Student: An arginine on a target loop, just ahead of a helix, stands out in this site. The target is an HTH luxR-type domain-containing protein from Rhodobacterales: MLKADIDQLGVIANLLALYTAPPTPERPEGKVPLLYDFLTSRERDVLTALAKGMHNSEIAHELGITEVTVRMHTTGARKKMGATTRAQAIALALKRGLITV

The starting design is an 82-residue minibinder: DKEDLEELKRIIKKVERSKKRLKEIIEELKKRKKEAKENGNDILEELIKMDLEDAEFFLKIAKKLLKIAYKLRKKIEKEMNQ

Backbone model:
Amino acid sequence: MLKADIDQLGVIANLLALYTAPPTPERPEGKVPLLYDFLTSRERDVLTALAKGMHNSEIAHELGITEVTVRMHTTGARKKMGATTRAQAIALALKRGLITV
Amino acid sequence: DKEDLEELKRIIKKVERSKKRLKEIIEELKKRKKEAKENGNDILEELIKMDLEDAEFFLKIAKKLLKIAYKLRKKIEKEMNQ
Repeated sequence: MLKADIDQLGVIANLLALYTAPPTPERPEGKVPLLYDFLTSRERDVLTALAKGMHNSEIAHELGITEVTVRMHTTGARKKMGATTRAQAIALALKRGLITV
Repeated sequence: DKEDLEELKRIIKKVERSKKRLKEIIEELKKRKKEAKENGNDILEELIKMDLEDAEFFLKIAKKLLKIAYKLRKKIEKEMNQ
């Protein structure tokens, strides 16, 4: 029981750390940017919906997922785009041709 | 036991750092929201409001997690001293 409680606290702490982590990893010049520029299909769906002006609850309903899951996809997309806000992530994704509206 | 206490202390430090960072993120988002409002950029203001809602949600989680973790640490420390 005690060890399981500590393990659960650790899982949640890692989620918080992911959300708060710096958005821009260092990359050497000349290397192909693989991990941080590739959005999953769900991340693209969420960013596209956000660019259309949808709120988290509307996105969750439309995609058949929870609002927590929407927030997780938003966070993943922001980190991959090197963005600190939704607006920045949307702008970068549009500029890079990763989503369309 | 001793190993469990050390892991719990590590978790507490991690959440405390995340909580501090979340407060910083919230203050920066509030500043940017005010600037968007003053510039009449309603779309940007609404997007920032959504970012604030996310950050506040995670801050609530961080605070709740710390309450639980502090109580558990205190319980373990008391039992180890017996």

How do they meet?

Tutor: That arginine is the target's Arg86, which forms salt bridges with binder Asp51 and Asp54. Nearby, the binder's two helices lie along a largely hydrophobic target surface running from Leu2 to Thr20. Every structure and change in binding here comes from prediction, not from the lab.

Student: The first candidate is I43F+F57Y+A69L. Ile43 has no stable contact, Phe57 rests on target Val68 and Arg71, and Ala69 grazes target Leu9. Is it predicted to bind more strongly, more weakly or the same?

Tutor: About the same, so the parent sequence stays. Tyr57 keeps the same partners and Phe43 skims target Ala51. Leu69 reaches target Leu9, but binder Ile11 loses it, perhaps an even trade.

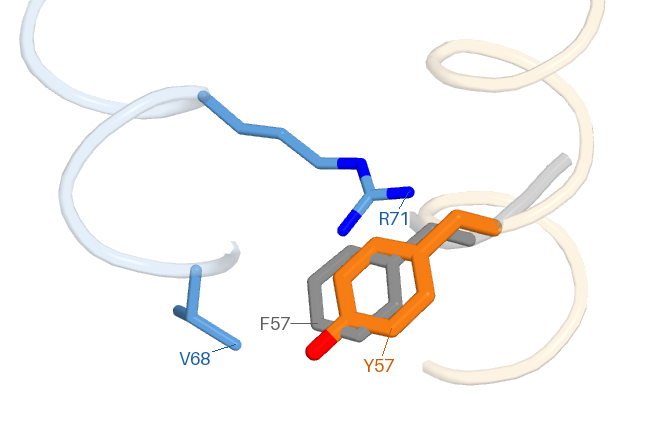
F57Y beside target Val68 and Arg71, with the old side chain gray, the new one orange and target residues blue. Only one of the repeated predictions is pictured each time, with dashes for its possible hydrogen bonds; some don't hold up in repeat predictions, and the text doesn't count them.

Student: In K23Y+E38D+I48A, none of the original residues holds on to the target. Which describes the prediction better, a stronger binder or a weaker one?

Tutor: A stronger one, and it becomes the parent sequence. The new residues make no lasting contact either, but binder Arg32 now meets target Thr85, and binder Leu47 meets Arg86. The effect may be indirect, and no single substitution can be credited.

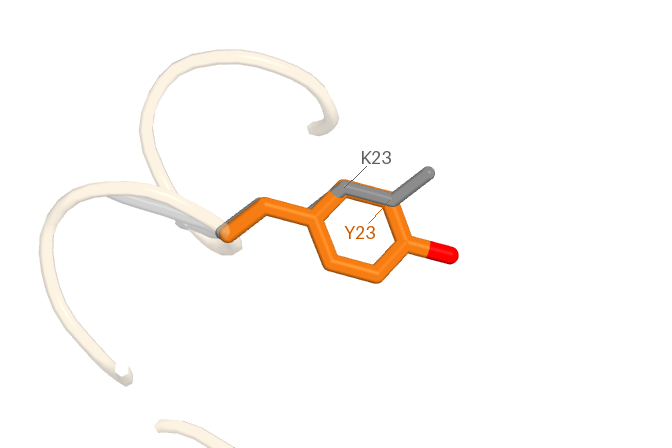
K23Y, with no target residue close enough to draw.

Student: Phe58 sits against target Leu16, Tyr19, Arg71 and Met72. Is F58M a predicted improvement on the parent sequence?

Tutor: No, a step backward. Met58 keeps Leu16 and Tyr19 but loses the others. A flexible chain probably fills this space less well than a broad, rigid ring.

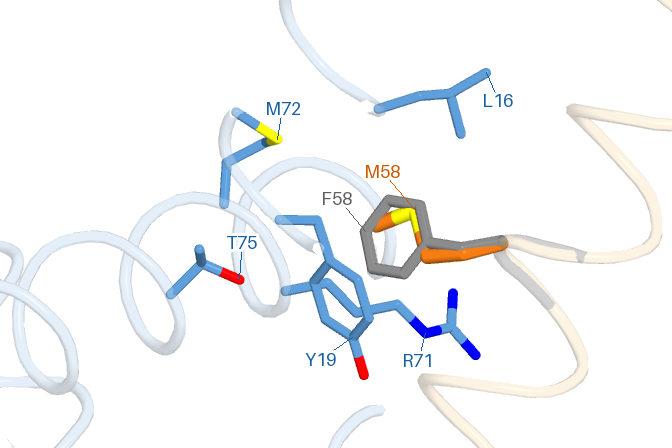
F58M among target Leu16, Tyr19, Arg71, Met72 and Thr75.

Student: Arg32 leans on target Thr85, and Glu53 brushes target Arg71. Would R32L+E53D make predicted binding worse or better?

Tutor: Much worse. Both contacts disappear, and binder Asp51 loses Thr85 too. The shorter side chains may lack reach, and aspartate suits a helix less than glutamate, but the two substitutions can't be separated.

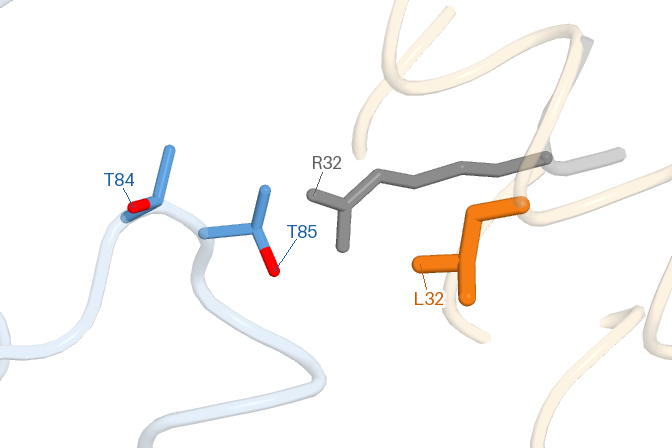
R32L near target Thr84 and Thr85.

Student: Glu46 lies against target His55 and hydrogen-bonds to it. Is it true that E46G leaves predicted binding unaffected?

Tutor: Yes, essentially, and the parent sequence stays. Gly46 loses His55, while binder Met50 gains a backbone hydrogen bond to target Arg86. The His55 bond seems dispensable, or is compensated.

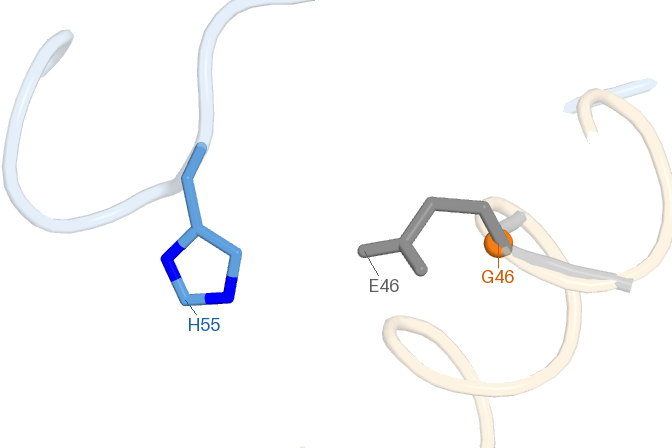
E46G beside target His55.

Student: Leu22 nestles against target Tyr19 and Thr20. Does L22F strengthen or weaken the modelled complex?

Tutor: It weakens it. Phe22 adds target Leu16 and binder Leu47 gains target Ile90, but binder Ala55 loses its backbone hydrogen bond to Tyr19. The larger ring may nudge that tyrosine out of place.

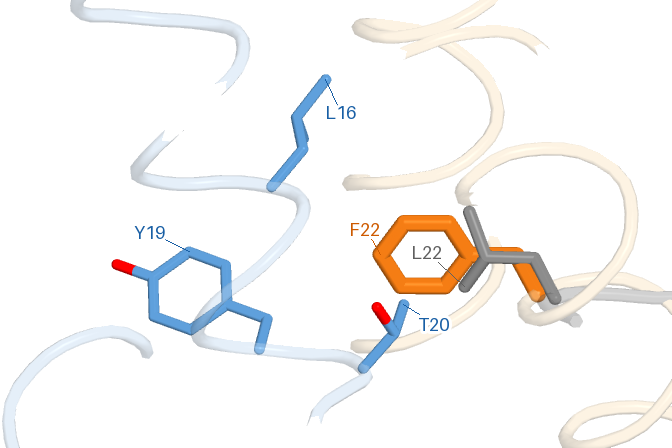
L22F with target Leu16, Tyr19 and Thr20.

Student: E53P replaces the glutamate that grazes target Arg71. Where does the prediction put it: stronger, weaker or unchanged?

Tutor: Far weaker, with no reliable binding arrangement. Proline cannot donate a helical backbone hydrogen bond, so it likely distorts the binder's second helix between Asp51 and Asp54.

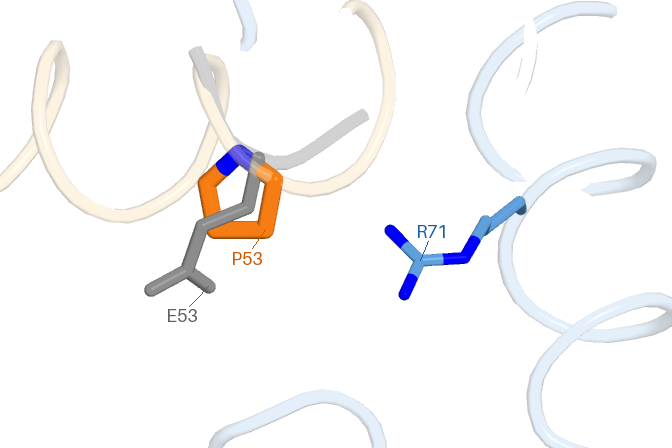
E53P laid onto the earlier design's pose, near target Arg71.

Student: Next is L8Y+D51N+L65A. Leu8 skims target Ile6 and Leu9. Asp51 touches target Thr85 and holds Arg86 by a salt bridge and a hydrogen bond to its backbone. Leu65 covers target Leu9, Ile12 and Ala13. Is this a stronger or weaker binder in the model?

Tutor: A much weaker one, and its placement is uncertain. Asparagine removes the charge that pairs with Arg86, alanine strips away hydrophobic surface, and tyrosine adds bulk. Any of these could be responsible.

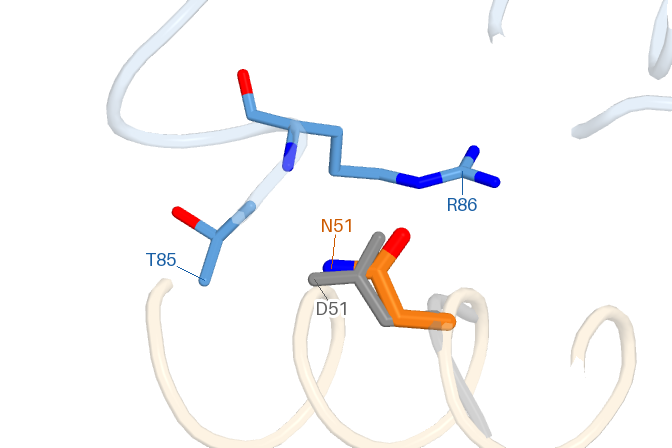
D51N laid onto the earlier design's pose, with target Thr85 and Arg86.

Student: Asp54 forms salt bridges with target Arg71 and Arg86 and hydrogen-bonds to Asn56, while Phe58 fills the space by target Leu16 and Tyr19. Is D54Y+F58L expected to improve on the parent sequence?

Tutor: No, it is a large step backward, without a trustworthy docked structure. Losing an acid between arginines and losing the ring at 58 are both plausible causes.

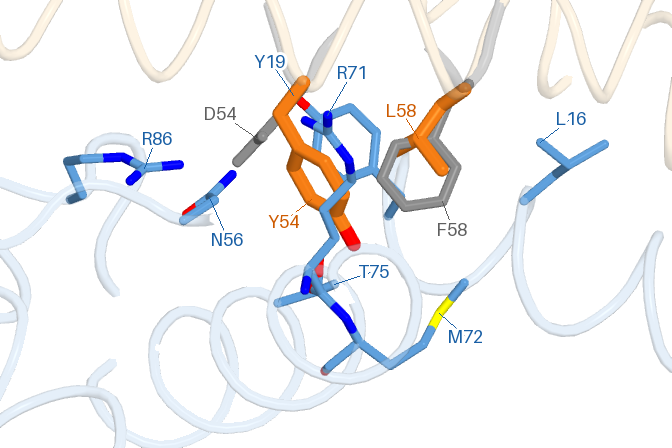
D54Y+F58L laid onto the earlier design's pose, among target Leu16, Tyr19, Asn56, Arg71, Met72 and Arg86.

Student: Glu53 just reaches target Arg71, and Leu72 lies on target Leu2. Would E53Q+L72P be worse or better for predicted binding?

Tutor: Neither, so it isn't kept. Gln53 still brushes Arg71, suggesting that the charge is unnecessary. Pro72 meets target Met1, and binder Ile76 loses Leu2. Proline is probably tolerated here because it lies at the interface's edge.

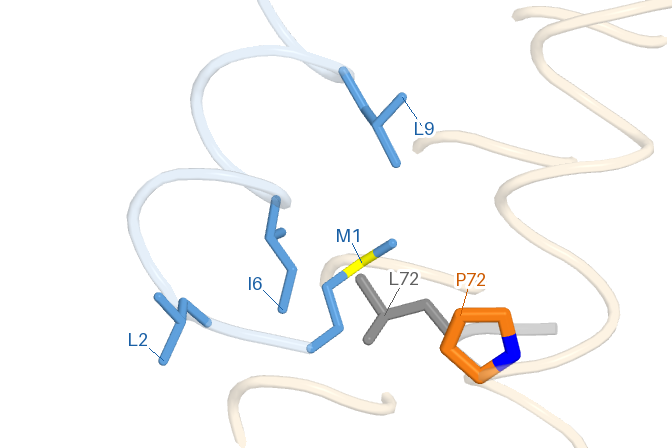
L72P near target Met1, Leu2, Ile6 and Leu9.

Student: Now F58L comes alone, replacing the ring against target Leu16, Tyr19, Arg71 and Met72. Is predicted binding unaffected?

Tutor: No, it drops sharply, and no dependable complex emerges. Like methionine, leucine is hydrophobic, so the ring's size and shape seem to matter. This substitution could explain the D54Y+F58L result by itself, leaving the effect of D54Y unknown.

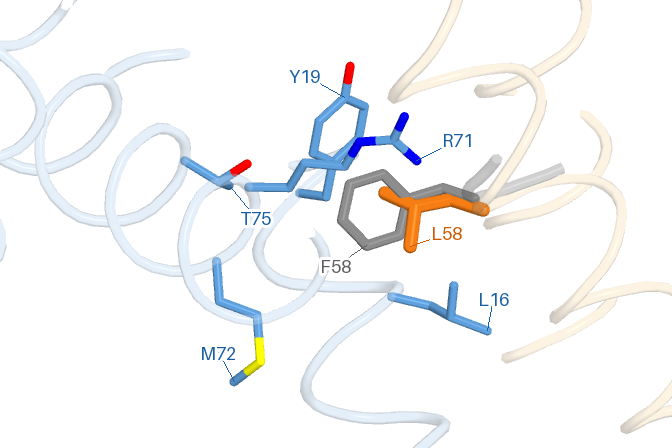
F58L among target Leu16, Tyr19, Arg71, Met72 and Thr75.

Student: Lys13 has no regular partner on the target, and Arg32 touches target Thr85. Does K13R+R32K strengthen or weaken the predicted complex?

Tutor: It strengthens it, and this is the new parent sequence. Arg13 stays off the target, Lys32 keeps Thr85, and binder Leu47 gains target Ile90. That packing may help, though it also appeared with L22F, so the contacts don't fully explain the gain.

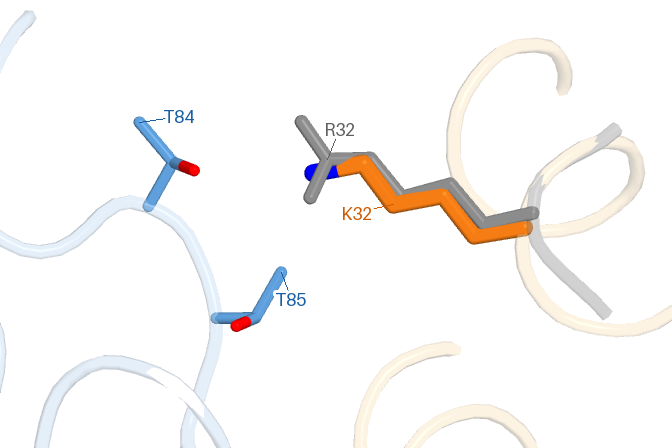
R32K near target Thr84 and Thr85.

Student: Asp4 touches target Ile6, and Leu47 sits against target Arg86, Ala87 and Ile90. How does D4N+L47V sort in the prediction: stronger, weaker or no change?

Tutor: Much weaker. Asn4 keeps Ile6 and adds target Leu2, but Val47 retains only Ala87. Binder Lys32 and Glu46 also lose target Thr85 and His55. The shorter valine may loosen this end of the interface, though it isn't tried alone.

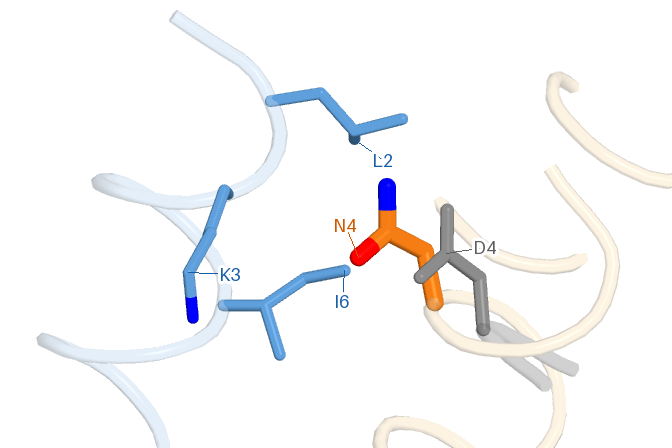
D4N near target Leu2, Lys3 and Ile6.

Student: In L22R+F57A+L72R, the original residues cover target Tyr19 and Thr20, Val68 and Arg71, and Leu2, respectively. Is the expected binding stronger or weaker?

Tutor: Far weaker, with no convincing fit to the target. Charges replace leucines on largely nonpolar surfaces while a ring is removed, and any of these could contribute.

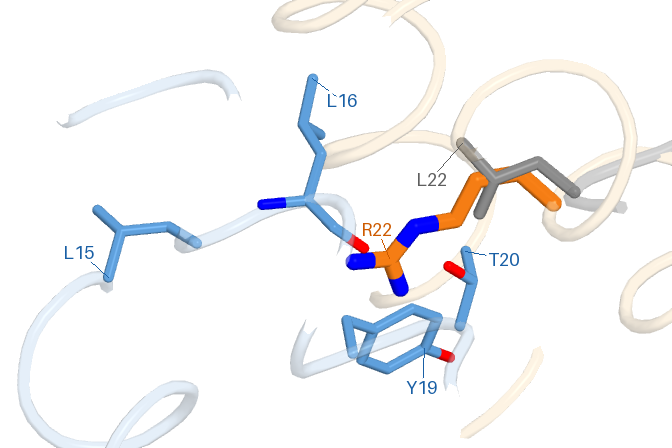
L22R laid onto the earlier design's pose, with target Leu15, Leu16, Tyr19 and Thr20.

Student: Ile43 has no persistent contact with the target. Is I43F alone a predicted improvement?

Tutor: No, it is roughly equal, and the parent sequence stays. Phe43 settles on target Ala51, and binder Met50 gains target Leu50 and Asn56. Extra contact at this rim apparently adds little.

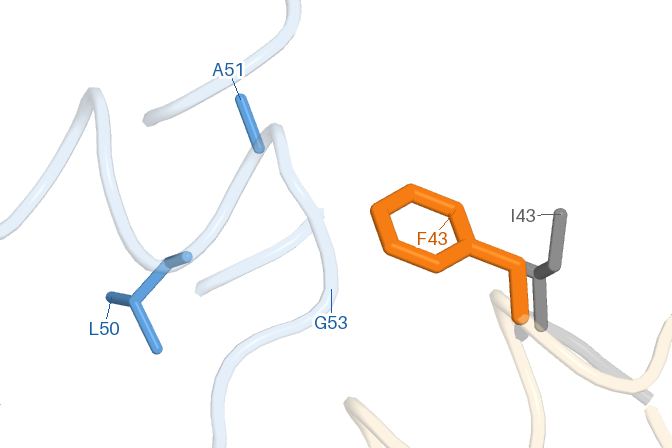
I43F near target Leu50, Ala51 and Gly53.

Student: Glu6 makes no stable contact, Glu7 lies against target Ile6, and Phe57 against target Val68 and Arg71. Would E6D+E7A+F57Y make modelled binding worse or better?

Tutor: Neither, so it isn't carried forward. Asp6 remains off the target, Ala7 only skims Ile6, and Tyr57 keeps Arg71 but loses Val68. Those lost contacts seem to matter little.

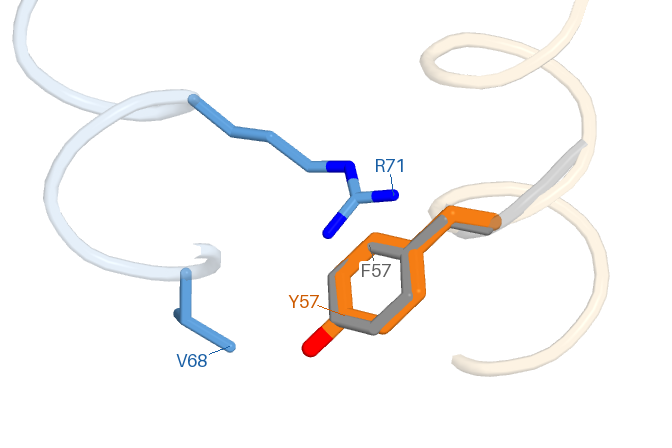
F57Y with target Val68 and Arg71.

Student: Leu29 only grazes target Thr85. Is it true that L29H leaves predicted binding unaffected?

Tutor: No, it rises, and this candidate becomes the parent sequence. His29 lightly touches target Tyr19, Thr84 and Thr85. A polar ring may suit these hydroxyl-bearing neighbours, although such faint contacts leave the reason uncertain.

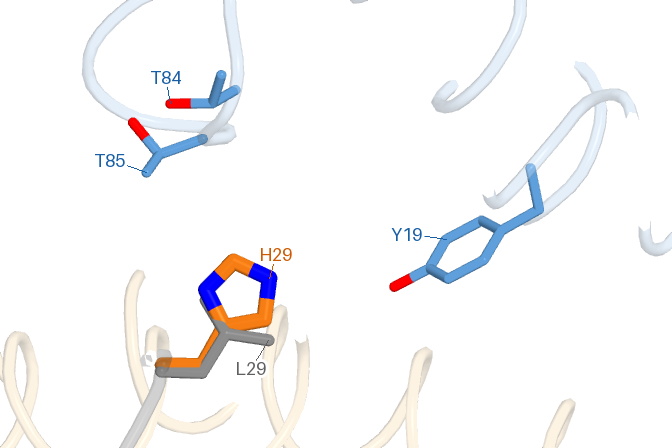
L29H near target Tyr19, Thr84 and Thr85.

Student: Ala55 sits against target Tyr19 and makes a backbone hydrogen bond to it. Does A55K strengthen or weaken the computed complex?

Tutor: It weakens it greatly, leaving no credible bound position. There is probably no room for a long, charged side chain so close to Tyr19.

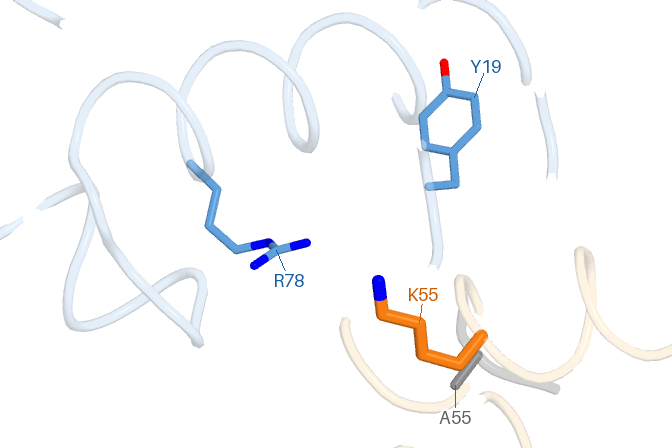
A55K laid onto the earlier design's pose, near target Tyr19 and Arg78.

Student: Which design comes out best overall?

Tutor: The one carrying K13R+K23Y+L29H+R32K+E38D+I48A. It has a confidently modelled interface and is predicted to bind far better than the start: DKEDLEELKRIIRKVERSKKRLYEIIEEHKKKKKEAKDNGNDILEELAKMDLEDAEFFLKIAKKLLKIAYKLRKKIEKEMNQ

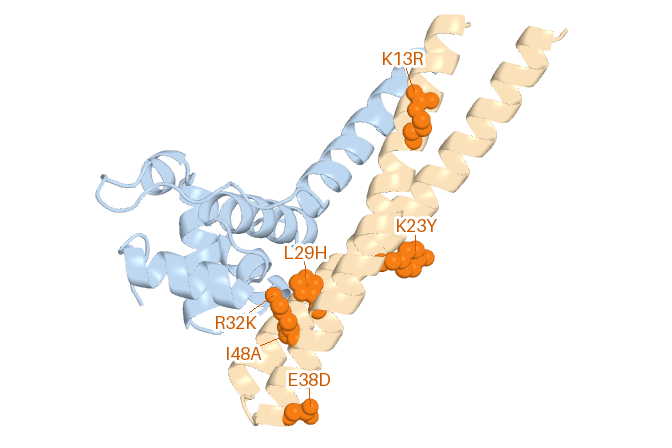
The final complex, with the target pale blue, the binder pale orange and side chains that differ from the start as orange spheres.

Student: What does this target want from a binder?

Tutor: The predictions favor preserving the centre around target Leu16 and Tyr19, with phenylalanine at binder position 58, leucine at 22 and a small alanine at 55. They also favor designs that keep Asp51 and Asp54 facing the target's arginines, Leu47 against its Ala87 and Ile90, Leu65 against its Leu9 and Ile12, and an aromatic ring at 57. That evidence is less direct, since those positions change only in combinations.

The predicted gains come at the margins or away from the interface, as with histidine at 29 and, in a paired change, lysine at 32, both near target Thr85. Avoid replacing the ring at 58 with leucine or methionine, crowding target Tyr19, or putting proline in the middle of the second helix.